Mutations in a minibinder against a bacterial Smg homolog

Target, Protein Smg homolog from Pseudomonadota: MKQHMMDVLVYVFENYMTEQYNLKKSGHRQLIINGLQQIGFHPGLIEEALLWLQQVSRTSDDLIQQSASGLRYYSQKEQQILGYEGIEFIDYLMAQHILDNHSRELLIDGLLYLKADNIEVDDLQWLALIILFSQPDQEQAFVDLERLLFDPTEIREH

Starting binder: NKEILRSIWRYLRGQLRKAYREFLRLTAKSSPKDYSKYRVEFFAVMLKLFRKFFKARRELRNQ

Predicted complex (target, then binder):
Amino acid sequence: MKQHMMDVLVYVFENYMTEQYNLKKSGHRQLIINGLQQIGFHPGLIEEALLWLQQVSRTSDDLIQQSASGLRYYSQKEQQILGYEGIEFIDYLMAQHILDNHSRELLIDGLLYLKADNIEVDDLQWLALIILFSQPDQEQAFVDLERLLFDPTEIREH
Amino acid sequence: NKEILRSIWRYLRGQLRKAYREFLRLTAKSSPKDYSKYRVEFFAVMLKLFRKFFKARRELRNQ
């Protein structure tokens, strides 16, 4: 059956993580790679999954700077993946101070690695929660997003 | 199919909320080492729930 990088990521977290996202240890990384190959995951898929995890776990030291005007210019590829609705959601979270430049870029990069053909707002909601939680300095932003998404008085369906 | 996916999303969102509340309860009085353990466990739950949602959407789109 067709393998997906999320299957690799879940397997890694269930079987190999004694510390959160410590792929910087070369011995630890190789042990994980070898175990995943023995289970039968394709080497290319393993590489994609570990690179994705590394990308969404980057600290501000790896930050890509954006324009000081507060506007973000989306490339043609980014517009195709996000769509108008995805860009509106990201801009909304920026206006609410839930995303900052660093976490926004992590979110966009994470989506590009997923290579999803049709990204909807629900996918962005999940990934934003994951990315904010992965960043130790973003605890308040995670709490704010969790409240925004789960508060029955503000997010109630009509 | 959108109706089914919305129900799945709601259910999984509820599961995430429960897991986060449990994480908060466990970490309220934990040591720094135990806190790190609980963060990894909760993050794994987040990934599992996201995988479930992503797979359900992919399956519904293929039908």
């Amino acid at each position: 059956m067709k393998q997906h990088m999320m299957d690799v990521l879940v397997y890694v977290f269930e079987n190999y993580m004694t510390e959160q996202y410590n792929l910087k240890k070369s011995g630890h990384r190789q042990l994980i790679i070898n175990g995943l190959q023995q289970i039968g995951f394709h080497p290319g898929l393993i590489e994609e999954a570990l690179l994705w995890l590394q990308q969404v776990s980057r600290t501000s030291d790896d930050l890509i700077q954006q324009s000081a005007s507060g506007l973000r210019y989306y490339s043609q590829k980014e517009q195709q993946i996000l769509g108008y609705e995805g860009i509106e959601f990201i801009d909304y979270l920026m206006a609410q101070h839930i995303l900052d430049n660093h976490s926004r870029e992590l979110l966009i990069d994470g989506l590009l690695y997923l290579k999803a053909d049709n990204i909807e707002v629900d996918d962005l909601q999940w990934l934003a929660l994951i990315i904010l939680f992965s960043q130790p300095d973003q605890e308040q932003a995670f709490v704010d997003l969790e409240r925004l998404l789960f508060d029955p008085t503000e997010i109630r369906e009509h | 199919n959108k109706e089914i996916l919305r129900s799945i999303w709601r259910y999984l969102r509820g599961q995430l909320r429960k897991a986060y509340r449990e994480f908060l309860r466990l970490t309220a009085k934990s040591s720094p080492k135990d806190y790190s353990k609980y963060r990894v466990e909760f993050f794994a739950v987040m990934l599992k729930l996201f995988r479930k949602f992503f797979k359900a959407r992919r399956e519904l789109r293929n039908q």

The binder has 63 residues and two helices. On the target it covers a largely helical site, including the hydrophobic Met6, Phe13, Trp126, Ile130, Phe133 and Phe142 and the acidic Asp7, Glu14, Glu120 and Asp123. All structures and binding changes here are computed predictions, not measurements. Each trial mutates one binder residue in the working design, the best so far.

Trial 1 is Met46 to Tyr, in the second helix, where methionine packs against the target's Leu129, Ile130, Phe133 and Phe142. This mutation is predicted to be highly detrimental to binding. The model finds no reliable placement for the binder, perhaps because a rigid ring cannot fit where the flexible methionine lies. Met46 stays.

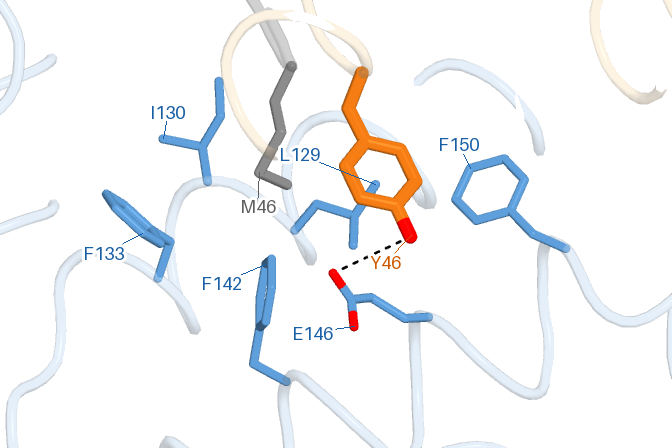
Met46 to Tyr near the target's Leu129, Ile130, Phe133 and Phe142, with the old side chain gray, the new one orange and target residues blue. The close-ups each come from a single predicted structure, whose polar contacts are dashed; only those that persist from model to model count as bonds in the text.

Trial 2 is Phe54 to Leu, further along that helix, where the ring rests on the target's His4 and Ala116. The prediction is an improvement, and this becomes the working design. Leucine only grazes the target's Ile119 and Asp123, while binder Arg58 takes up contact with His4. The contacts do not clearly explain the gain, though a smaller side chain may let the helix settle better.

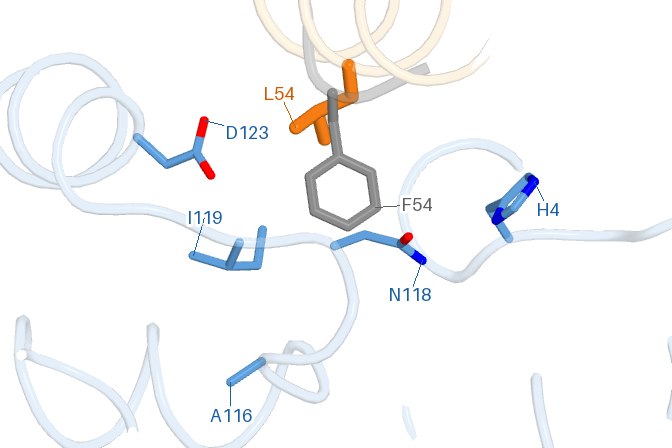
Phe54 to Leu, with the target's His4, Ala116, Ile119 and Asp123.

Trial 3 is Phe50 to Tyr. This second-helix ring sits among the target's Met6, Asp123, Trp126, Leu127 and Ile130. Predicted binding is up, and Tyr50 joins Leu54 in the working design. Tyrosine keeps that packing and adds a hydrogen bond to Asp123. The likely benefit is a hydroxyl that finds a partner without sacrificing the ring's fit.

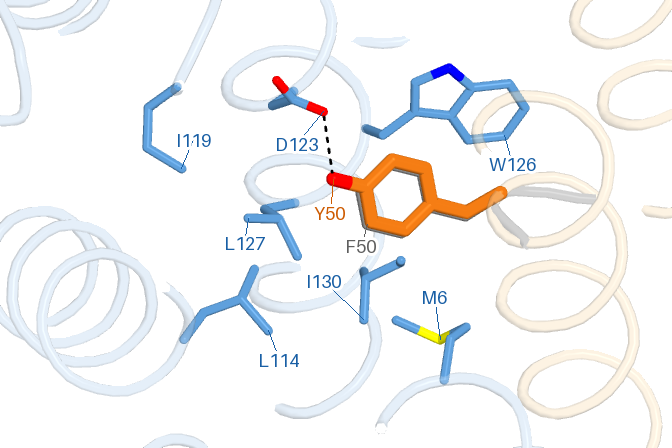
Phe50 to Tyr, with the target's Met6, Asp123, Trp126, Leu127 and Ile130.

Trial 4 is Met46 to Asn. In the working design, methionine touches the target's Ile130, Phe133 and Phe142. Modelled recognition of the target is far poorer, so the mutation is dropped. Asparagine reaches only Ile130, and binder Phe53 loses the target's Trp126. A short polar amide probably leaves this hydrophobic patch underfilled and is costly to bury.

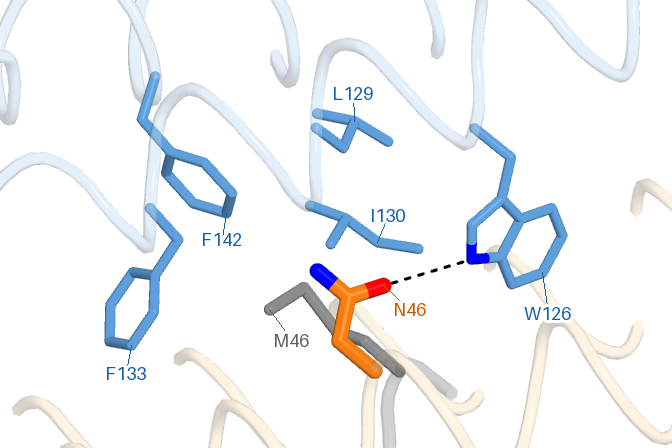
Met46 to Asn, with the target's Ile130, Phe133 and Phe142.

Trial 5 is Arg6 to Tyr, at a first-helix position with no steady target contact. Predicted engagement holds about steady, and Arg6 stays. Tyrosine just brushes the target's Pro152, apparently too lightly to matter.

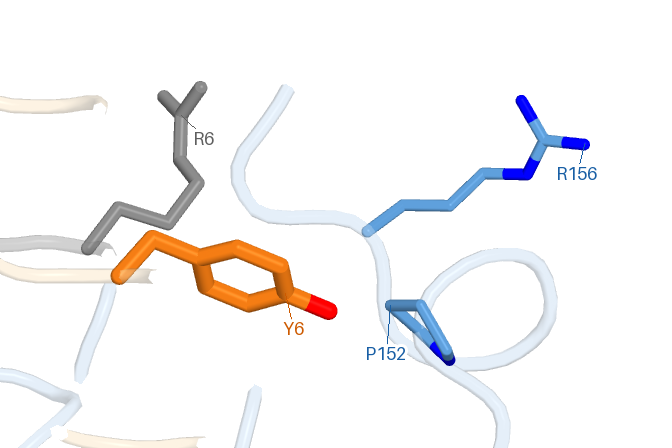
Arg6 to Tyr, with the target's Pro152 and Arg156.

Trial 6 is Lys48 to Gln, in the second helix. Lysine lies against the target's Val10 and forms a salt bridge with its Glu14. The mutation is predicted to be roughly neutral and is not kept. Glutamine still touches Val10 and hydrogen-bonds to Glu14, suggesting that a neutral donor can stand in for the charge here.

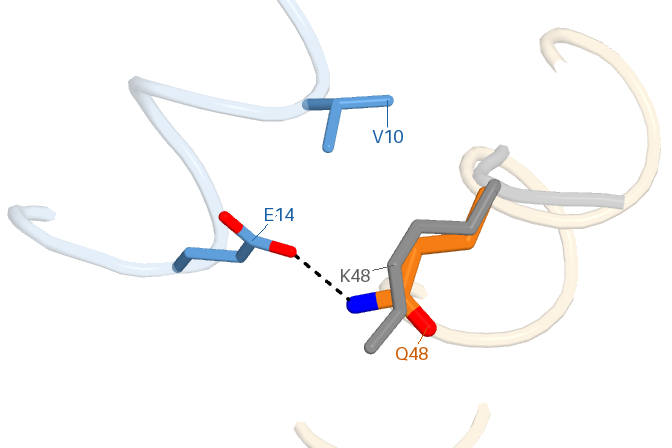
Lys48 to Gln, with the target's Val10 and Glu14.

Trial 7 is Tyr35 to Leu, early in the second helix, where tyrosine hydrogen-bonds to the target's Glu139. The computed result is essentially no change, and Tyr35 remains. Leucine makes no lasting target contact. The lost bond probably adds little, as is common where water competes for polar groups.

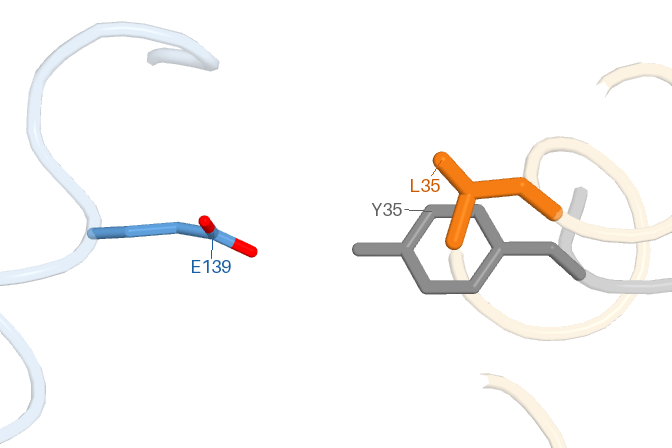
Tyr35 to Leu, with the target's Glu139.

Trial 8 is Tyr50 to Gln. Tyrosine packs among the target's Met6, Trp126, Leu127 and Ile130 and bonds to its Asp123. Predicted binding is sharply down, so Tyr50 stays. Glutamine retains only Met6 and Trp126, with no bond to Asp123. Set beside phenylalanine and tyrosine, it suggests that a polar tip helps only when a ring fills the pocket and holds it in place.

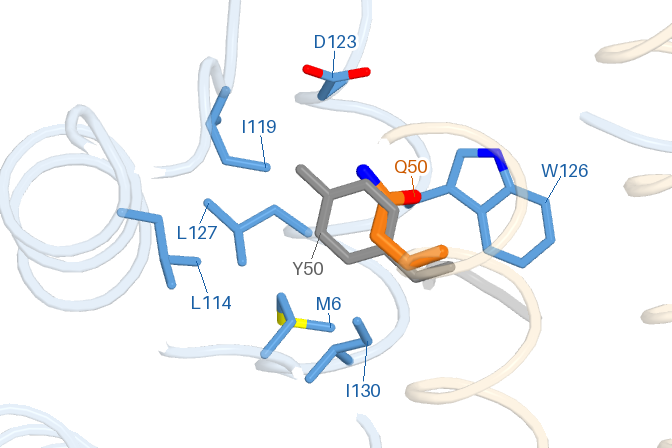
Tyr50 to Gln, with the target's Met6, Asp123, Trp126, Leu127 and Ile130.

Trial 9 is Arg58 to Tyr, near the end of the second helix, where arginine leans on the target's His4. Modelled recognition is about equal to that of the working design, which stands. Tyrosine meets the target's Met1 instead, and binder Arg51 trades the target's Val10 for Met1 and His4. Contacts at this edge seem interchangeable.

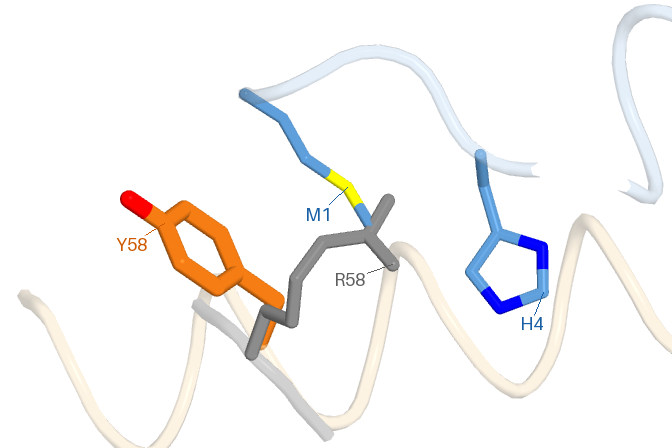
Arg58 to Tyr, with the target's Met1 and His4.

Trial 10 is Arg6 to Asn, replacing a side chain without a regular target partner. Engagement is expected to stay much the same, and the mutation is set aside. Asparagine finds no partner either, consistent with a position outside the interface.

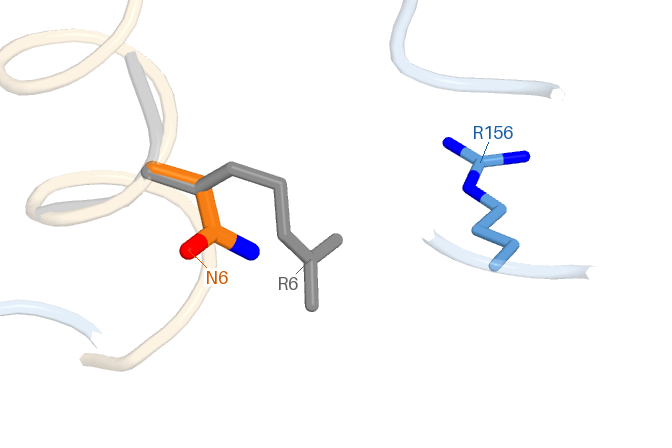
Arg6 to Asn, with the target's Arg156.

Trial 11 is Arg57 to Tyr. This second-helix arginine forms salt bridges with the target's Glu120 and Asp123. The mutation is predicted to be severely detrimental, and Arg57 is retained. No dependable bound arrangement emerges, so there are no new contacts to read. Losing a positive charge beside these carboxylates is a plausible cause, and the ring may also fit badly.

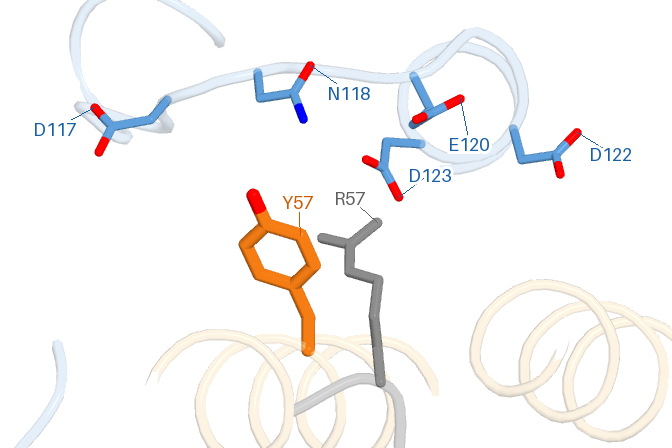
Arg57 to Tyr, with the target's Glu120, Asp122 and Asp123.

Trial 12 is Met46 to Ile, again at the side chain that meets the target's Ile130, Phe133 and Phe142. The prediction shows no real change, and Met46 stays. Isoleucine reaches the same residues. Given the tyrosine and asparagine results, this position seems to need a medium-sized nonpolar side chain rather than methionine specifically.

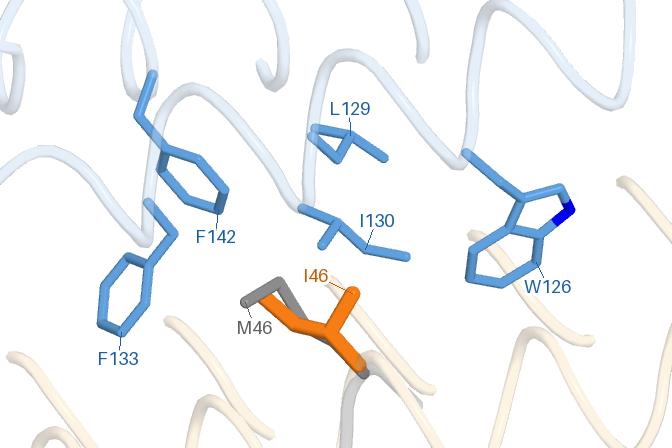
Met46 to Ile, with the target's Ile130, Phe133 and Phe142.

Trial 13 is Phe42 to Met, a helical turn before position 46, where the ring contacts the target's Phe133 and Phe142. Predicted binding is about flat, and Phe42 remains. Methionine holds Phe133 but loses Phe142. Binder Tyr20 gains contact with Phe133, and binder Arg39 with the target's Ser134 and Pro136, which may offset the loss.

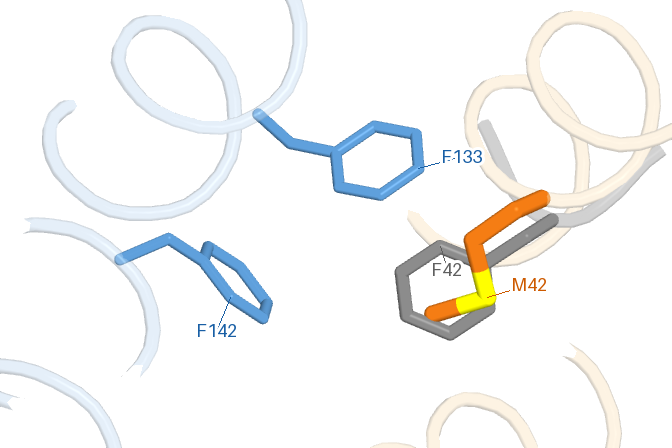
Phe42 to Met, with the target's Phe133 and Phe142.

Trial 14 is Arg13 to Tyr, in the first helix, where arginine lies along the target's Leu149 and Phe150. Computed recognition roughly matches the working design, which is unchanged. Tyrosine keeps both contacts, adds the target's Leu129 and Glu146, and hydrogen-bonds to the Glu146 backbone. The contacts do not explain why this wider footprint brings no gain.

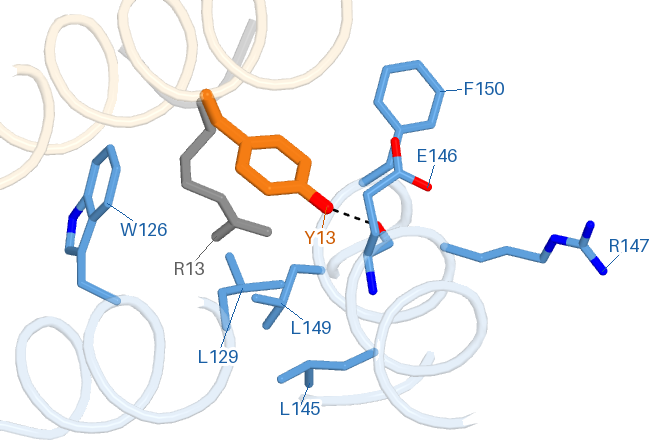
Arg13 to Tyr, with the target's Leu129, Glu146, Leu149 and Phe150.

Trial 15 is Arg57 to Glu, reversing the charge that pairs with the target's Glu120 and Asp123. Predicted engagement fades, so Arg57 stays. Glutamate forms a salt bridge with the target's Lys115 but sits near the like-charged Asp123, and binder Arg61 loses its bridge to Glu120. The new pairing apparently cannot make up for this. As with tyrosine, the result points to a need for positive charge.

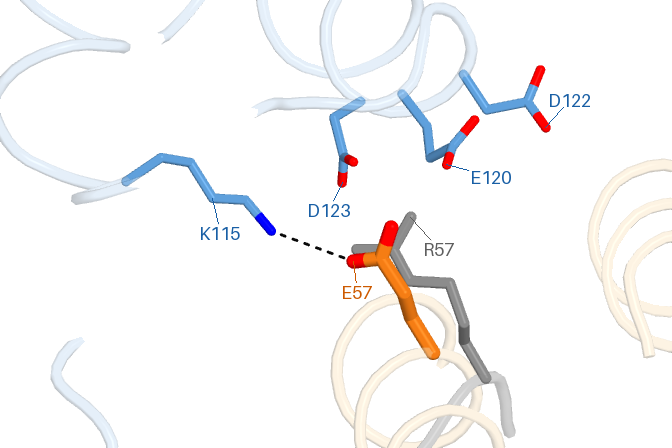
Arg57 to Glu, with the target's Lys115, Glu120 and Asp123.

Trial 16 is Arg6 to Thr, where arginine has no consistent hold on the target. The mutation is predicted to be about neutral and is not carried forward. Threonine also stays clear of the target. With aromatic, amide and hydroxyl replacements all alike, this position appears to matter little to the interface.

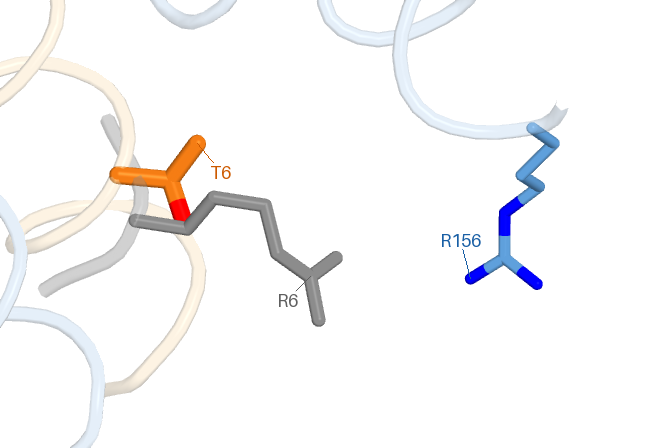
Arg6 to Thr, with the target's Arg156.

Trial 17 is Phe43 to Ile, in the second helix, where the ring packs against the target's Phe13, Ile130, Phe133 and Ser134. The model predicts an improvement, and Ile43 enters the working design. Isoleucine gives up Ile130 but keeps the rest. Binder Val40 now reaches the target's Phe13, binder Leu16 regains its Trp126, and binder Arg39 shifts its hydrogen bond from the backbone of Phe133 to that of Ser134. Less bulk may let the neighbouring side chains seat more closely.

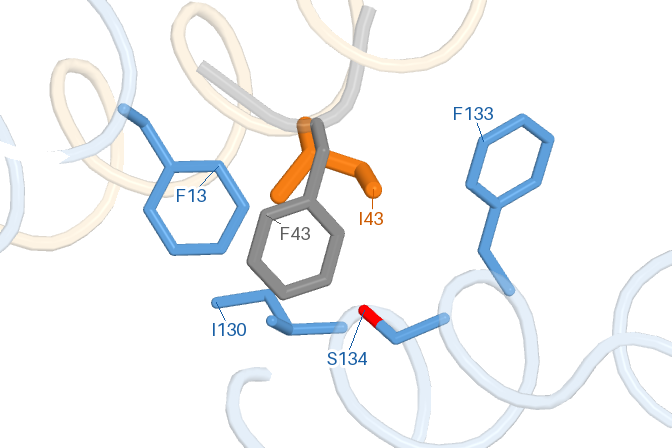
Phe43 to Ile, with the target's Phe13, Ile130, Phe133 and Ser134.

Trial 18 is Leu47 to Glu, a turn further on, where leucine nestles among the target's Met6, Leu9, Phe13 and Ile130. Predicted binding is far down, and Leu47 stays. Glutamate touches only the target's Met6 and Val10, and binder Val40 loses Phe13. A carboxylate probably pays heavily for shedding water in a nonpolar pocket with no countercharge.

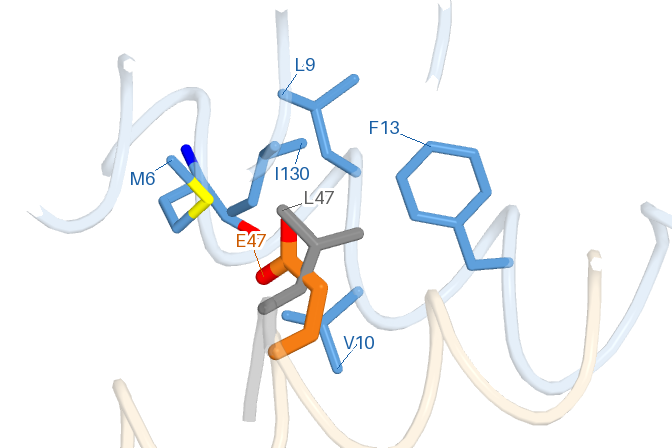
Leu47 to Glu, with the target's Met6, Leu9, Val10, Phe13 and Ile130.

Trial 19 is Met46 to Thr, with methionine still against the target's Ile130, Phe133 and Phe142. Modelled recognition is poorer, and the mutation is dropped. Threonine contacts the target's Trp126 and Ile130 but neither phenylalanine. It is branched like isoleucine, so its smaller size and hydroxyl are the likely problem.

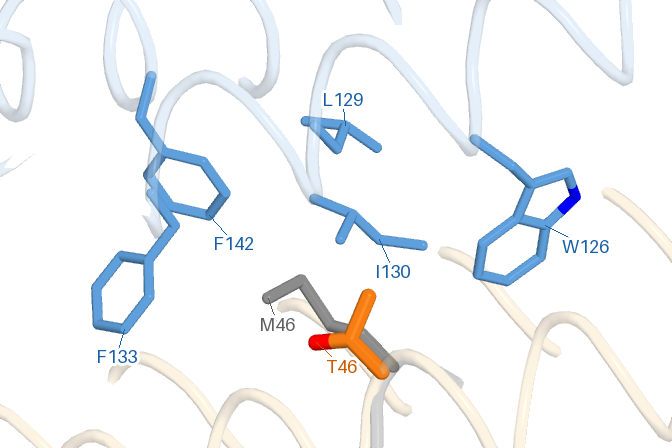
Met46 to Thr, with the target's Trp126, Ile130, Phe133 and Phe142.

The best design overall carries Phe54 to Leu, Phe50 to Tyr and Phe43 to Ile. It is predicted to bind far better than the starting binder, with a confidently modelled interface.

Final binder: NKEILRSIWRYLRGQLRKAYREFLRLTAKSSPKDYSKYRVEFIAVMLKLYRKFLKARRELRNQ

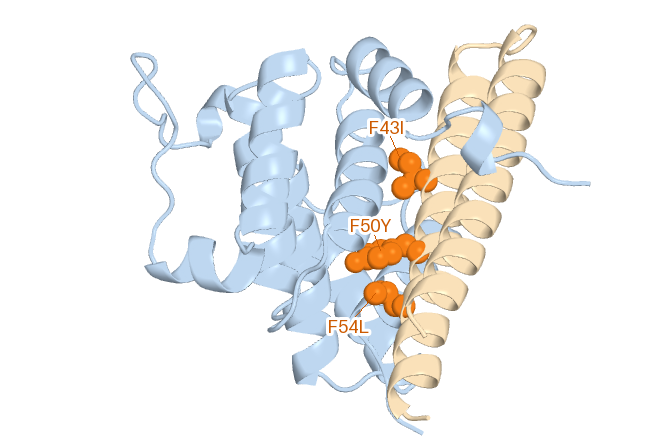
The final complex, with the target pale blue, the binder pale orange and the side chains that differ from the start as orange spheres.

The predictions favor a well-fitted hydrophobic face on the binder's second helix. Position 46 suits methionine or isoleucine against the target's Ile130, Phe133 and Phe142, and position 47 suits a nonpolar residue such as leucine beside the target's Leu9 and Phe13. Position 50 favors a ring against the target's Trp126, preferably tyrosine bonding to its Asp123. Position 57 favors arginine, paired with the target's Glu120 and Asp123. At 43 and 54, isoleucine and leucine respectively fare better than phenylalanine.

Binder positions 6, 13, 35, 42, 48 and 58 tolerate the replacements tried without gaining from them, so extra contacts alone are a poor guide. The predictions argue against a bulky ring or a short polar side chain at 46, burying a charge at 47, giving up the ring at 50, and removing or reversing the positive charge at 57.